Side-chain replacements in a minibinder against an NlpC/P60 protein

The target is an NlpC/P60 domain-containing protein from Halarcobacter anaerophilus.

Target sequence: MDFYNKWKGVKYKFGGDDRKGIDCSAFTQKVFKEKFDLDIPRTTRTQVKIGTTVKKSELELGDLIFFKTGRVDRHVGIYIGEGKFMHASIKGVKVTKLNKPFYKKAYWTSKRVIDQNPPYIASTTGI

Starting binder sequence: SKEELLRKIRILIGIISAMADVLAETVARYNNARKKDKAELQGQIDWDFEEKNKLVAKLEELKAQ

Predicted complex (target, then binder):
Amino acid sequence: MDFYNKWKGVKYKFGGDDRKGIDCSAFTQKVFKEKFDLDIPRTTRTQVKIGTTVKKSELELGDLIFFKTGRVDRHVGIYIGEGKFMHASIKGVKVTKLNKPFYKKAYWTSKRVIDQNPPYIASTTGI
Amino acid sequence: SKEELLRKIRILIGIISAMADVLAETVARYNNARKKDKAELQGQIDWDFEEKNKLVAKLEELKAQ
């Protein structure tokens, strides 16, 4: 418990006291560091620039999914298969269906980062 | 291929582990929540637990290949 709290260092792990402060890109950053040993950028606008662009029809476990949730607002989550993604919201981290109308309309692009050869060299994936 | 199968297994293990961490955090929030907030947190726990169990079953299928 204390180890994870120290490592987070970001507002996300205190999101319980800040209902508006849930940080979707901090959540993806934490998961990628802790579970995949990958350092990805801090913000949604920089995370969307990494890895290899993936078609929505070709999503695989661990792909980052990006949304345009407002005129300037962006959102990111992690694909967990079966048309679902895991993401941080103001109500905490949750699993949501990609086909939920709001997210279906807001869908922007997807990026594959995990097991890219190495580390984010897109042209070598799947060789 | 064997390499792609192993990659999928590694990624799935990482995802399941992340969901387990989220569940533990949500359960902790439930235990400390006000009475009026417990029902929503219970629903979130039930949903996330079911989704995690589906991923565990998928992992067992992949490991059997």

Every structure and binding outcome here is computed rather than measured.

1. The first mutant changes the binder's Q to E at position 44 and W to F at position 47, both in helix 2. Q44 hydrogen-bonds to the target backbone at V93, and W47 does so at V95. With these replacements, the binder's predicted hold loosens, so the starting design remains the incumbent, the best so far. The pose shifts: E44 only grazes target K94, while F47 rests against target K84 and V95. Losing the backbone hydrogen bonds is a plausible cause, though neither replacement is tested alone.

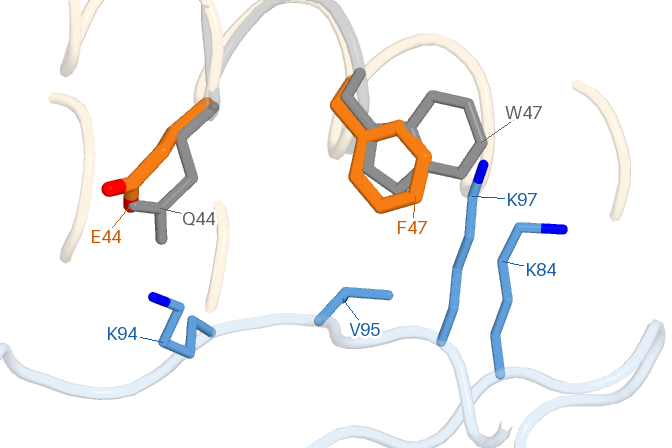
W to F at 47 and Q to E at 44, with the old binder laid onto the new pose: old side chains are gray, new ones orange, and target K84, K94, V95 and K97 blue. Throughout, dashed lines are the polar contacts of just the one model drawn; the text follows the consensus of the predictions, so the two can differ.

2. In binder helix 1, G goes to K at position 14 and E to Y at position 25. G14 lies just within reach of target K35 and F36, and E25 brushes target Y12. Under this pair, the modelled interface becomes neither clearly stronger nor weaker, and the incumbent stays. K14 now leans on target K35 and F36, and Y25 on target W7, K8 and K11. The added contact brings no evident benefit.

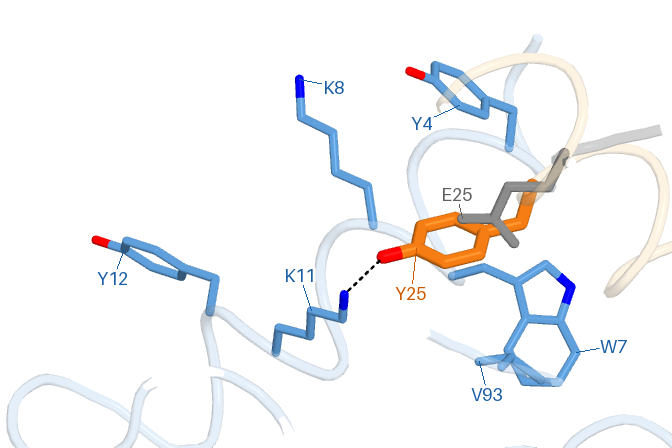
E to Y at 25, near target W7, K8, K11 and Y12.

3. Helix 2 takes D to E at position 48 and E to K at position 51. D48 skims the target strand from V93 to V95, while E51 touches target V95 and forms a salt bridge with target K84. In this mutant, predicted binding is far weaker than in the incumbent, which is kept. No reliable pose emerges. Charge reversal may be responsible, since a lysine at 51 would repel target K84, but the longer acid at 48 could contribute.

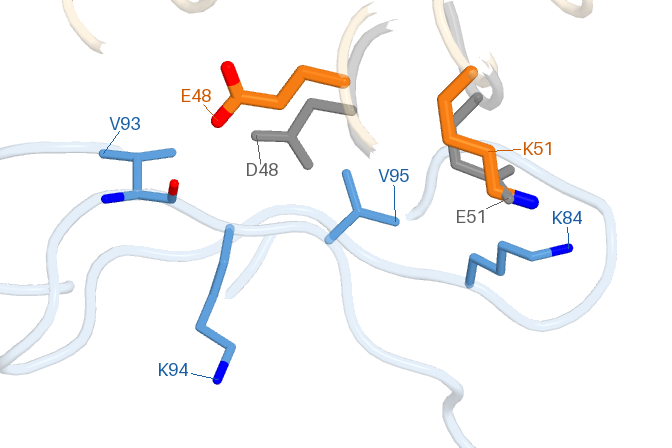
E to K at 51 and D to E at 48, laid onto the earlier pose beside target K84, V93, K94 and V95.

4. Helix 1 receives I to V at position 11 and S to D at position 17. I11 sits among target F36, L61 and I114, and S17 hydrogen-bonds to target K35. The replacements make the design bind worse in the prediction and are dropped. In a shifted pose, V11 keeps the same neighbors and D17 forms a salt bridge with target K35. Valine may fill the hydrophobic patch less fully, or aspartate may suit the helix poorly.

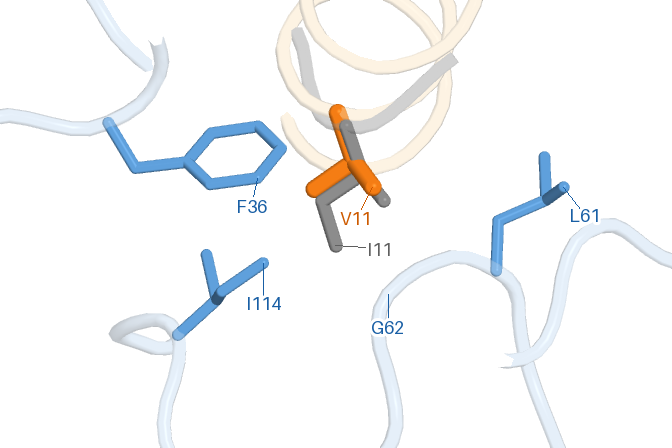
I to V at 11 among target F36, L61 and I114, with the old binder laid onto the new pose.

5. This mutant combines A to F at position 18 with R to Q at position 29, both in helix 1. A18 faces V31 and K35 on a target helix, and R29 grazes target loop residues K91 and G92. The pair is expected to weaken the complex and is not kept. F18 reaches additionally to target W7 and F27, while Q29 has no lasting partner. The pose shifts and binder R10 loses its salt bridge to target D115, suggesting that the ring may displace the helix.

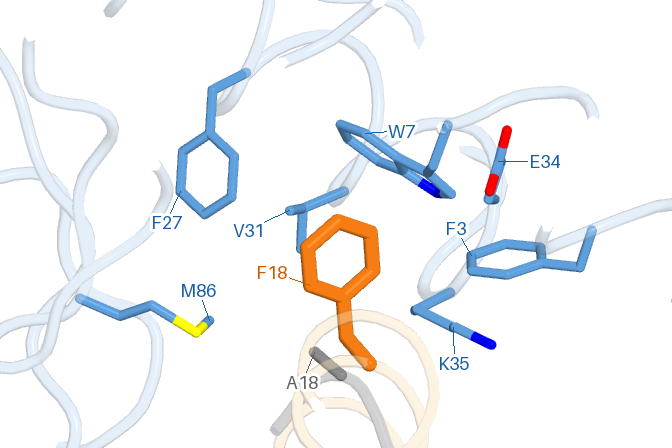
A to F at 18, with target W7, F27, V31 and K35.

6. Helix 1 changes from L to S at position 12 and from M to V at position 19. L12 rests on target L61, and M19 on target M86. With these replacements, the binder's predicted hold tightens, and the mutant becomes the incumbent. S12 scarcely reaches target L61, and V19 meets target I80. As the pose shifts, binder I15, A18 and V22 gain target G62, M86 and K94 respectively, although binder I11 leaves target F36 and W47 loses its hydrogen bond to target V95. Smaller side chains may let the helix settle more favorably, but the credit belongs to the pair.

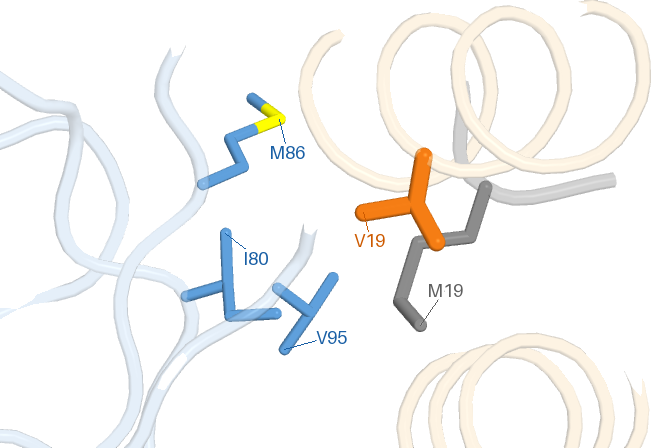
M to V at 19, with target I80, M86 and V95.

7. Next come E to A at position 25 in helix 1 and W to F at position 47 in helix 2. In the incumbent, E25 touches target Y12, F14 and V93, and W47 covers target K84, V95, T96 and K97. Under these replacements, the computed interface becomes stronger, and both are carried forward. A25 retains target Y12, and F47 keeps all its neighbors but T96. Binder V22, R29 and Q44 gain packing against target M86, G92 and K94 respectively. Removing an acid from largely nonpolar surroundings may help. F47 also appears in mutant 1, but here it may cost less because the tryptophan's hydrogen bond is already gone.

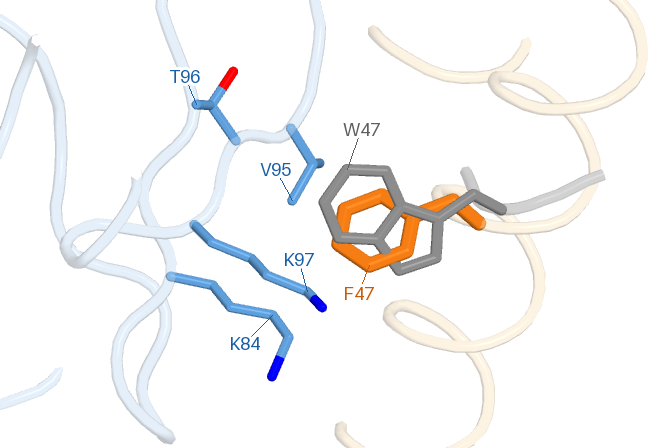
W to F at 47, with target K84, V95, T96 and K97.

8. Helix 1 takes I to N at position 15 and A to R at position 28. I15 nestles among target F36, L61, G62 and I80, whereas A28 only brushes target Y12. The changes make predicted binding far worse, and the incumbent stands. The binder adopts a different pose, with N15 against target P41 and hydrogen-bonded to the backbone of target D39, and R28 without a stable contact. A polar amide probably cannot stand in for isoleucine on the original hydrophobic patch.

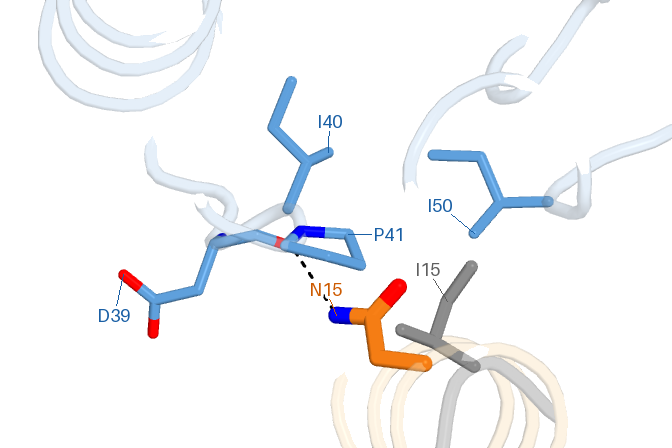
I to N at 15 near target D39, I40 and P41, with the old binder laid onto the new pose.

9. The replacements are D to E at position 21 in helix 1 and K to R at position 38 in helix 2. D21 touches target F14 and pairs with target K35, close to the like charge of target E34, while K38 skims target Y4. This mutant is expected to leave the complex about as stable as before and is not adopted. E21 keeps both charged neighbors, meets target F3 and hydrogen-bonds to target W7. R38 makes no persistent contact. Conserving the charges may explain the similar result.

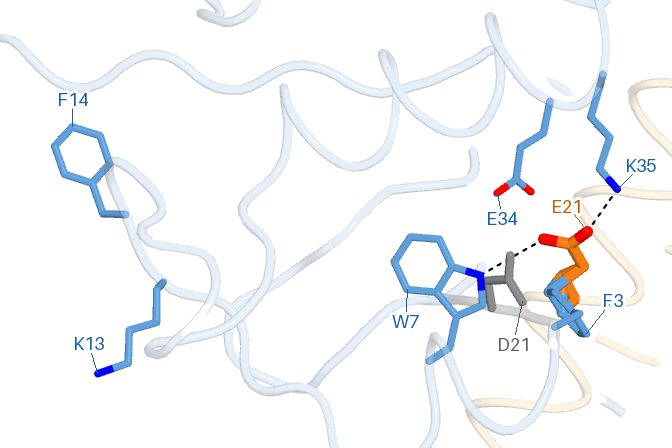
D to E at 21, with target F3, W7, F14, E34 and K35.

10. Here Y goes to I at position 30 in helix 1, and Q to F at position 42 in helix 2. Y30 lies against target Y4, and Q42 just reaches target F3. With this pair, the modelled hold loosens greatly, so the incumbent stays. Neither new side chain engages the target consistently. Binder D48 also loses its hydrogen bond to the backbone of target V95, and binder L55 leaves target I80. The tyrosine contact may help seat the binder, though the local changes hardly explain so large a drop.

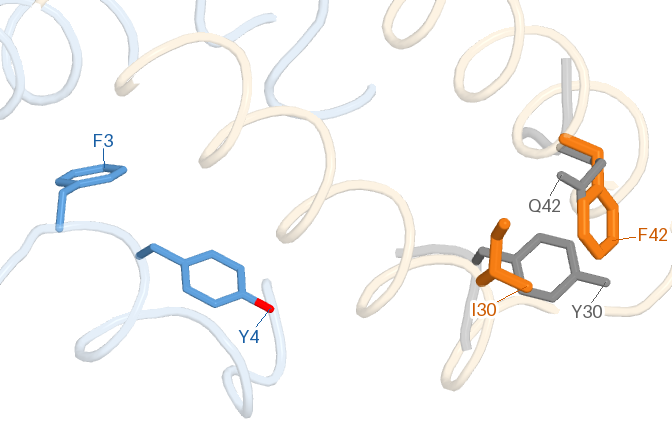
Y to I at 30 and Q to F at 42, with target F3 and Y4.

11. This mutant has D to N at position 21 in helix 1 and L to E at position 55 in helix 2. D21 supplies a salt bridge to target K35, and L55 covers target L61 and I80. Its predicted bond with the target is far weaker than the incumbent's, and it is set aside. The pose is different, and neither N21 nor E55 finds a regular partner. Neutralizing the aspartate, placing a charge against hydrophobic residues, or both could be responsible.

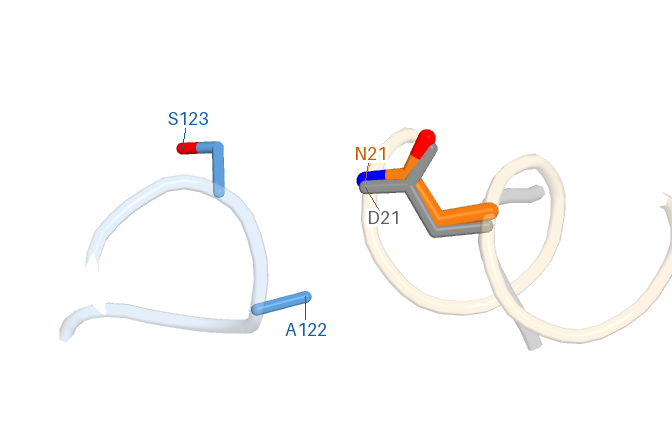
D to N at 21, with target A122 and S123 and the old binder laid onto the new pose.

12. Helix 1 receives A to Y at position 18 and N to E at position 31. A18 fits against target V31, K35 and M86, while N31 lightly touches target Y4, W7 and K8. These replacements are computed to make the design bind far worse and are discarded. Y18 adds target F27, and E31 only grazes target Y4. In the shifted pose, binder V19 trades target I80 for M86, I15 loses target G62, and R10 loses target D115. As with phenylalanine, bulk at 18 seems to push the helix out of place.

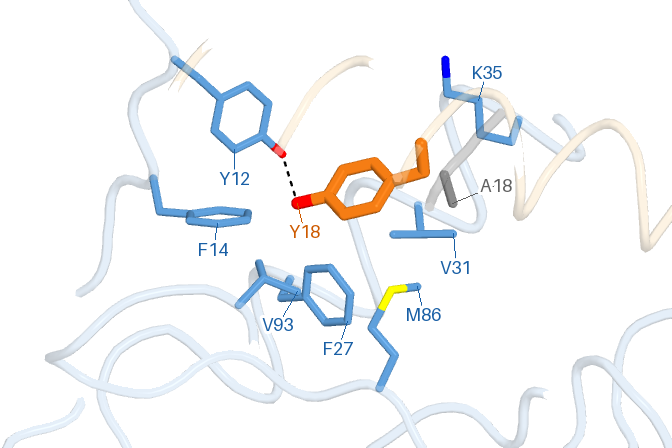
A to Y at 18, with target F27, V31, K35 and M86.

13. Now A goes to W at position 18, alongside K to N at position 54 in helix 2. A18 again starts against target V31, K35 and M86, and K54 sits near the like charge of target K84. The pair is expected to weaken the complex greatly, leaving the incumbent in place. W18 adds target F27 and E34, and N54 brushes target E82 and K84. The pose shifts, and binder R10, I15 and V19 lose the same partners as in mutant 12. Crowding at 18 probably outweighs any relief of repulsion at 54.

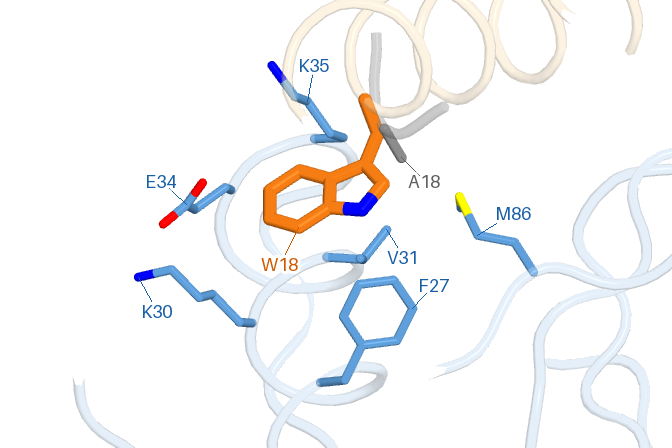
A to W at 18, with target F27, V31, E34, K35 and M86.

14. The binder changes from A to I at position 24 in helix 1 and from E to Y at position 51 in helix 2. A24 skims target V10 and K11, and E51 pairs with target K84 near the acidic target E82. Under these replacements, the predicted interface stays about as strong, and the incumbent is retained. I24 meets target W7. Y51 lies along target I80, E82 and K84 and hydrogen-bonds to the target backbone at I80 and G81. These gains may offset losing both the salt bridge and the hydrogen bonds from binder Q44 and D48 to target V95.

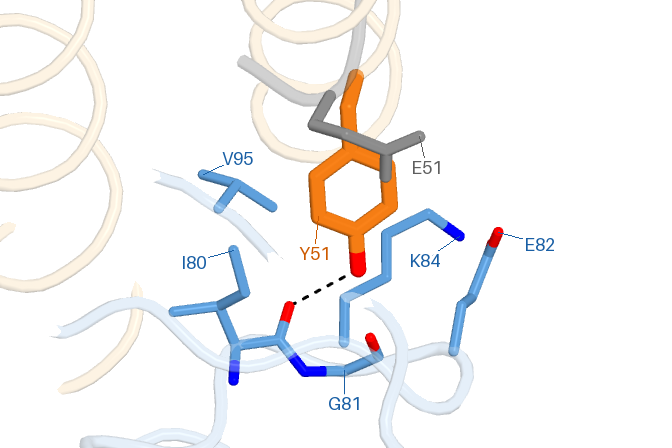
E to Y at 51, with target I80, G81, E82 and K84.

15. D to E at position 21 returns, this time with N to Q at position 53 in helix 2. D21 lies by target F14, E34 and K35, and N53 has no regular target partner. In this mutant, computed binding is about as strong as in the incumbent, which stays. E21 keeps the salt bridge to target K35, still near E34, and Q53 remains unengaged. Together with mutant 9, this suggests that either acid serves at 21.

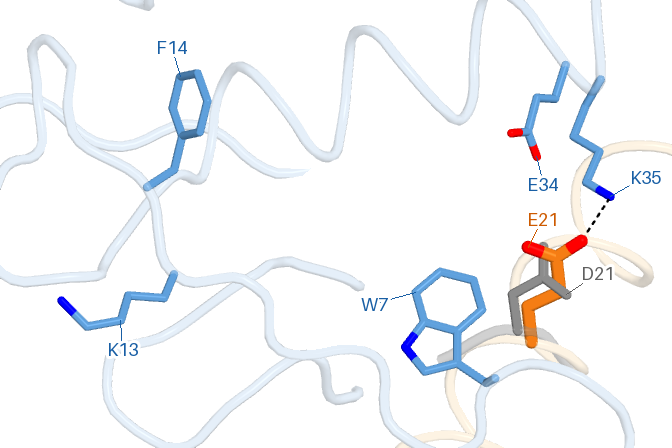
D to E at 21, with target W7, K13, F14, E34 and K35.

16. Y goes to S at position 30 in helix 1, and L to D at position 55 in helix 2. Y30 rests on target Y4, and L55 on target L61 and I80. With these replacements, the binder's predicted hold loosens sharply, and neither is kept. The mutant cannot be placed on the target with confidence. Short polar side chains presumably forfeit the packing at both sites, in line with mutants 10 and 11, though their separate effects are unknown.

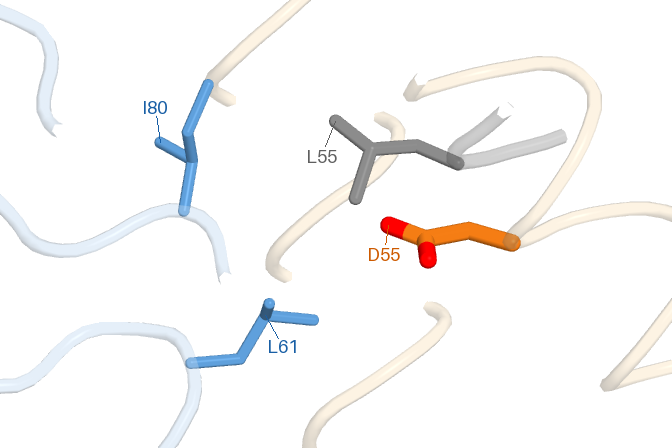
L to D at 55, laid onto the earlier pose beside target L61 and I80.

The best design overall is mutant 7, which carries L to S at position 12, M to V at position 19, E to A at position 25 and W to F at position 47. It is predicted to bind far better than the starting design, with a confidently modelled interface.

Final binder sequence: SKEELLRKIRISIGIISAVADVLAATVARYNNARKKDKAELQGQIDFDFEEKNKLVAKLEELKAQ

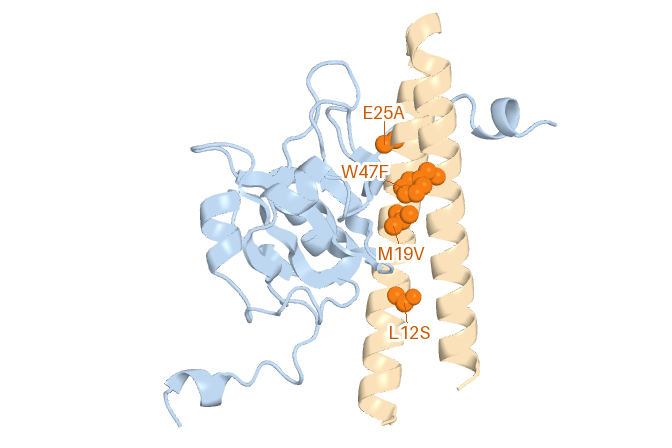
The whole final complex, with the target pale blue, the binder pale orange and side chains that differ from the start as orange spheres.

The predictions favor a hydrophobic core of modestly sized side chains. Binder I11, I15, V19 and L55 cover the target patch formed by F36, L61, I80 and I114, while binder A18 and V22 fit against target F27, V31, M86 and V93. Aromatic residues lie farther out, with binder Y30 on target Y4 and binder F47 over target K84, V95 and K97. Smaller residues at binder positions 12, 19, 25 and 47 are favored in the pairs tested.

Around that core, the favored design matches charges: binder R7 with target E60, R10 with target D115, either acid at 21 with target K35, E40 with target K91, E51 with target K84, and K58 with target E82. Tyrosine also appears tolerable at 51. Binder T26, R29, Q44 and D48 hydrogen-bond to the target backbone between K91 and V95.

Because the replacements come in pairs, the cautions are inferences. The predictions argue against aromatic bulk at binder position 18, a polar residue at 15, an acid at 55, lysine at 51 and loss of the ring at 30. They favor side chains that keep both helices seated over those that merely touch more of the target.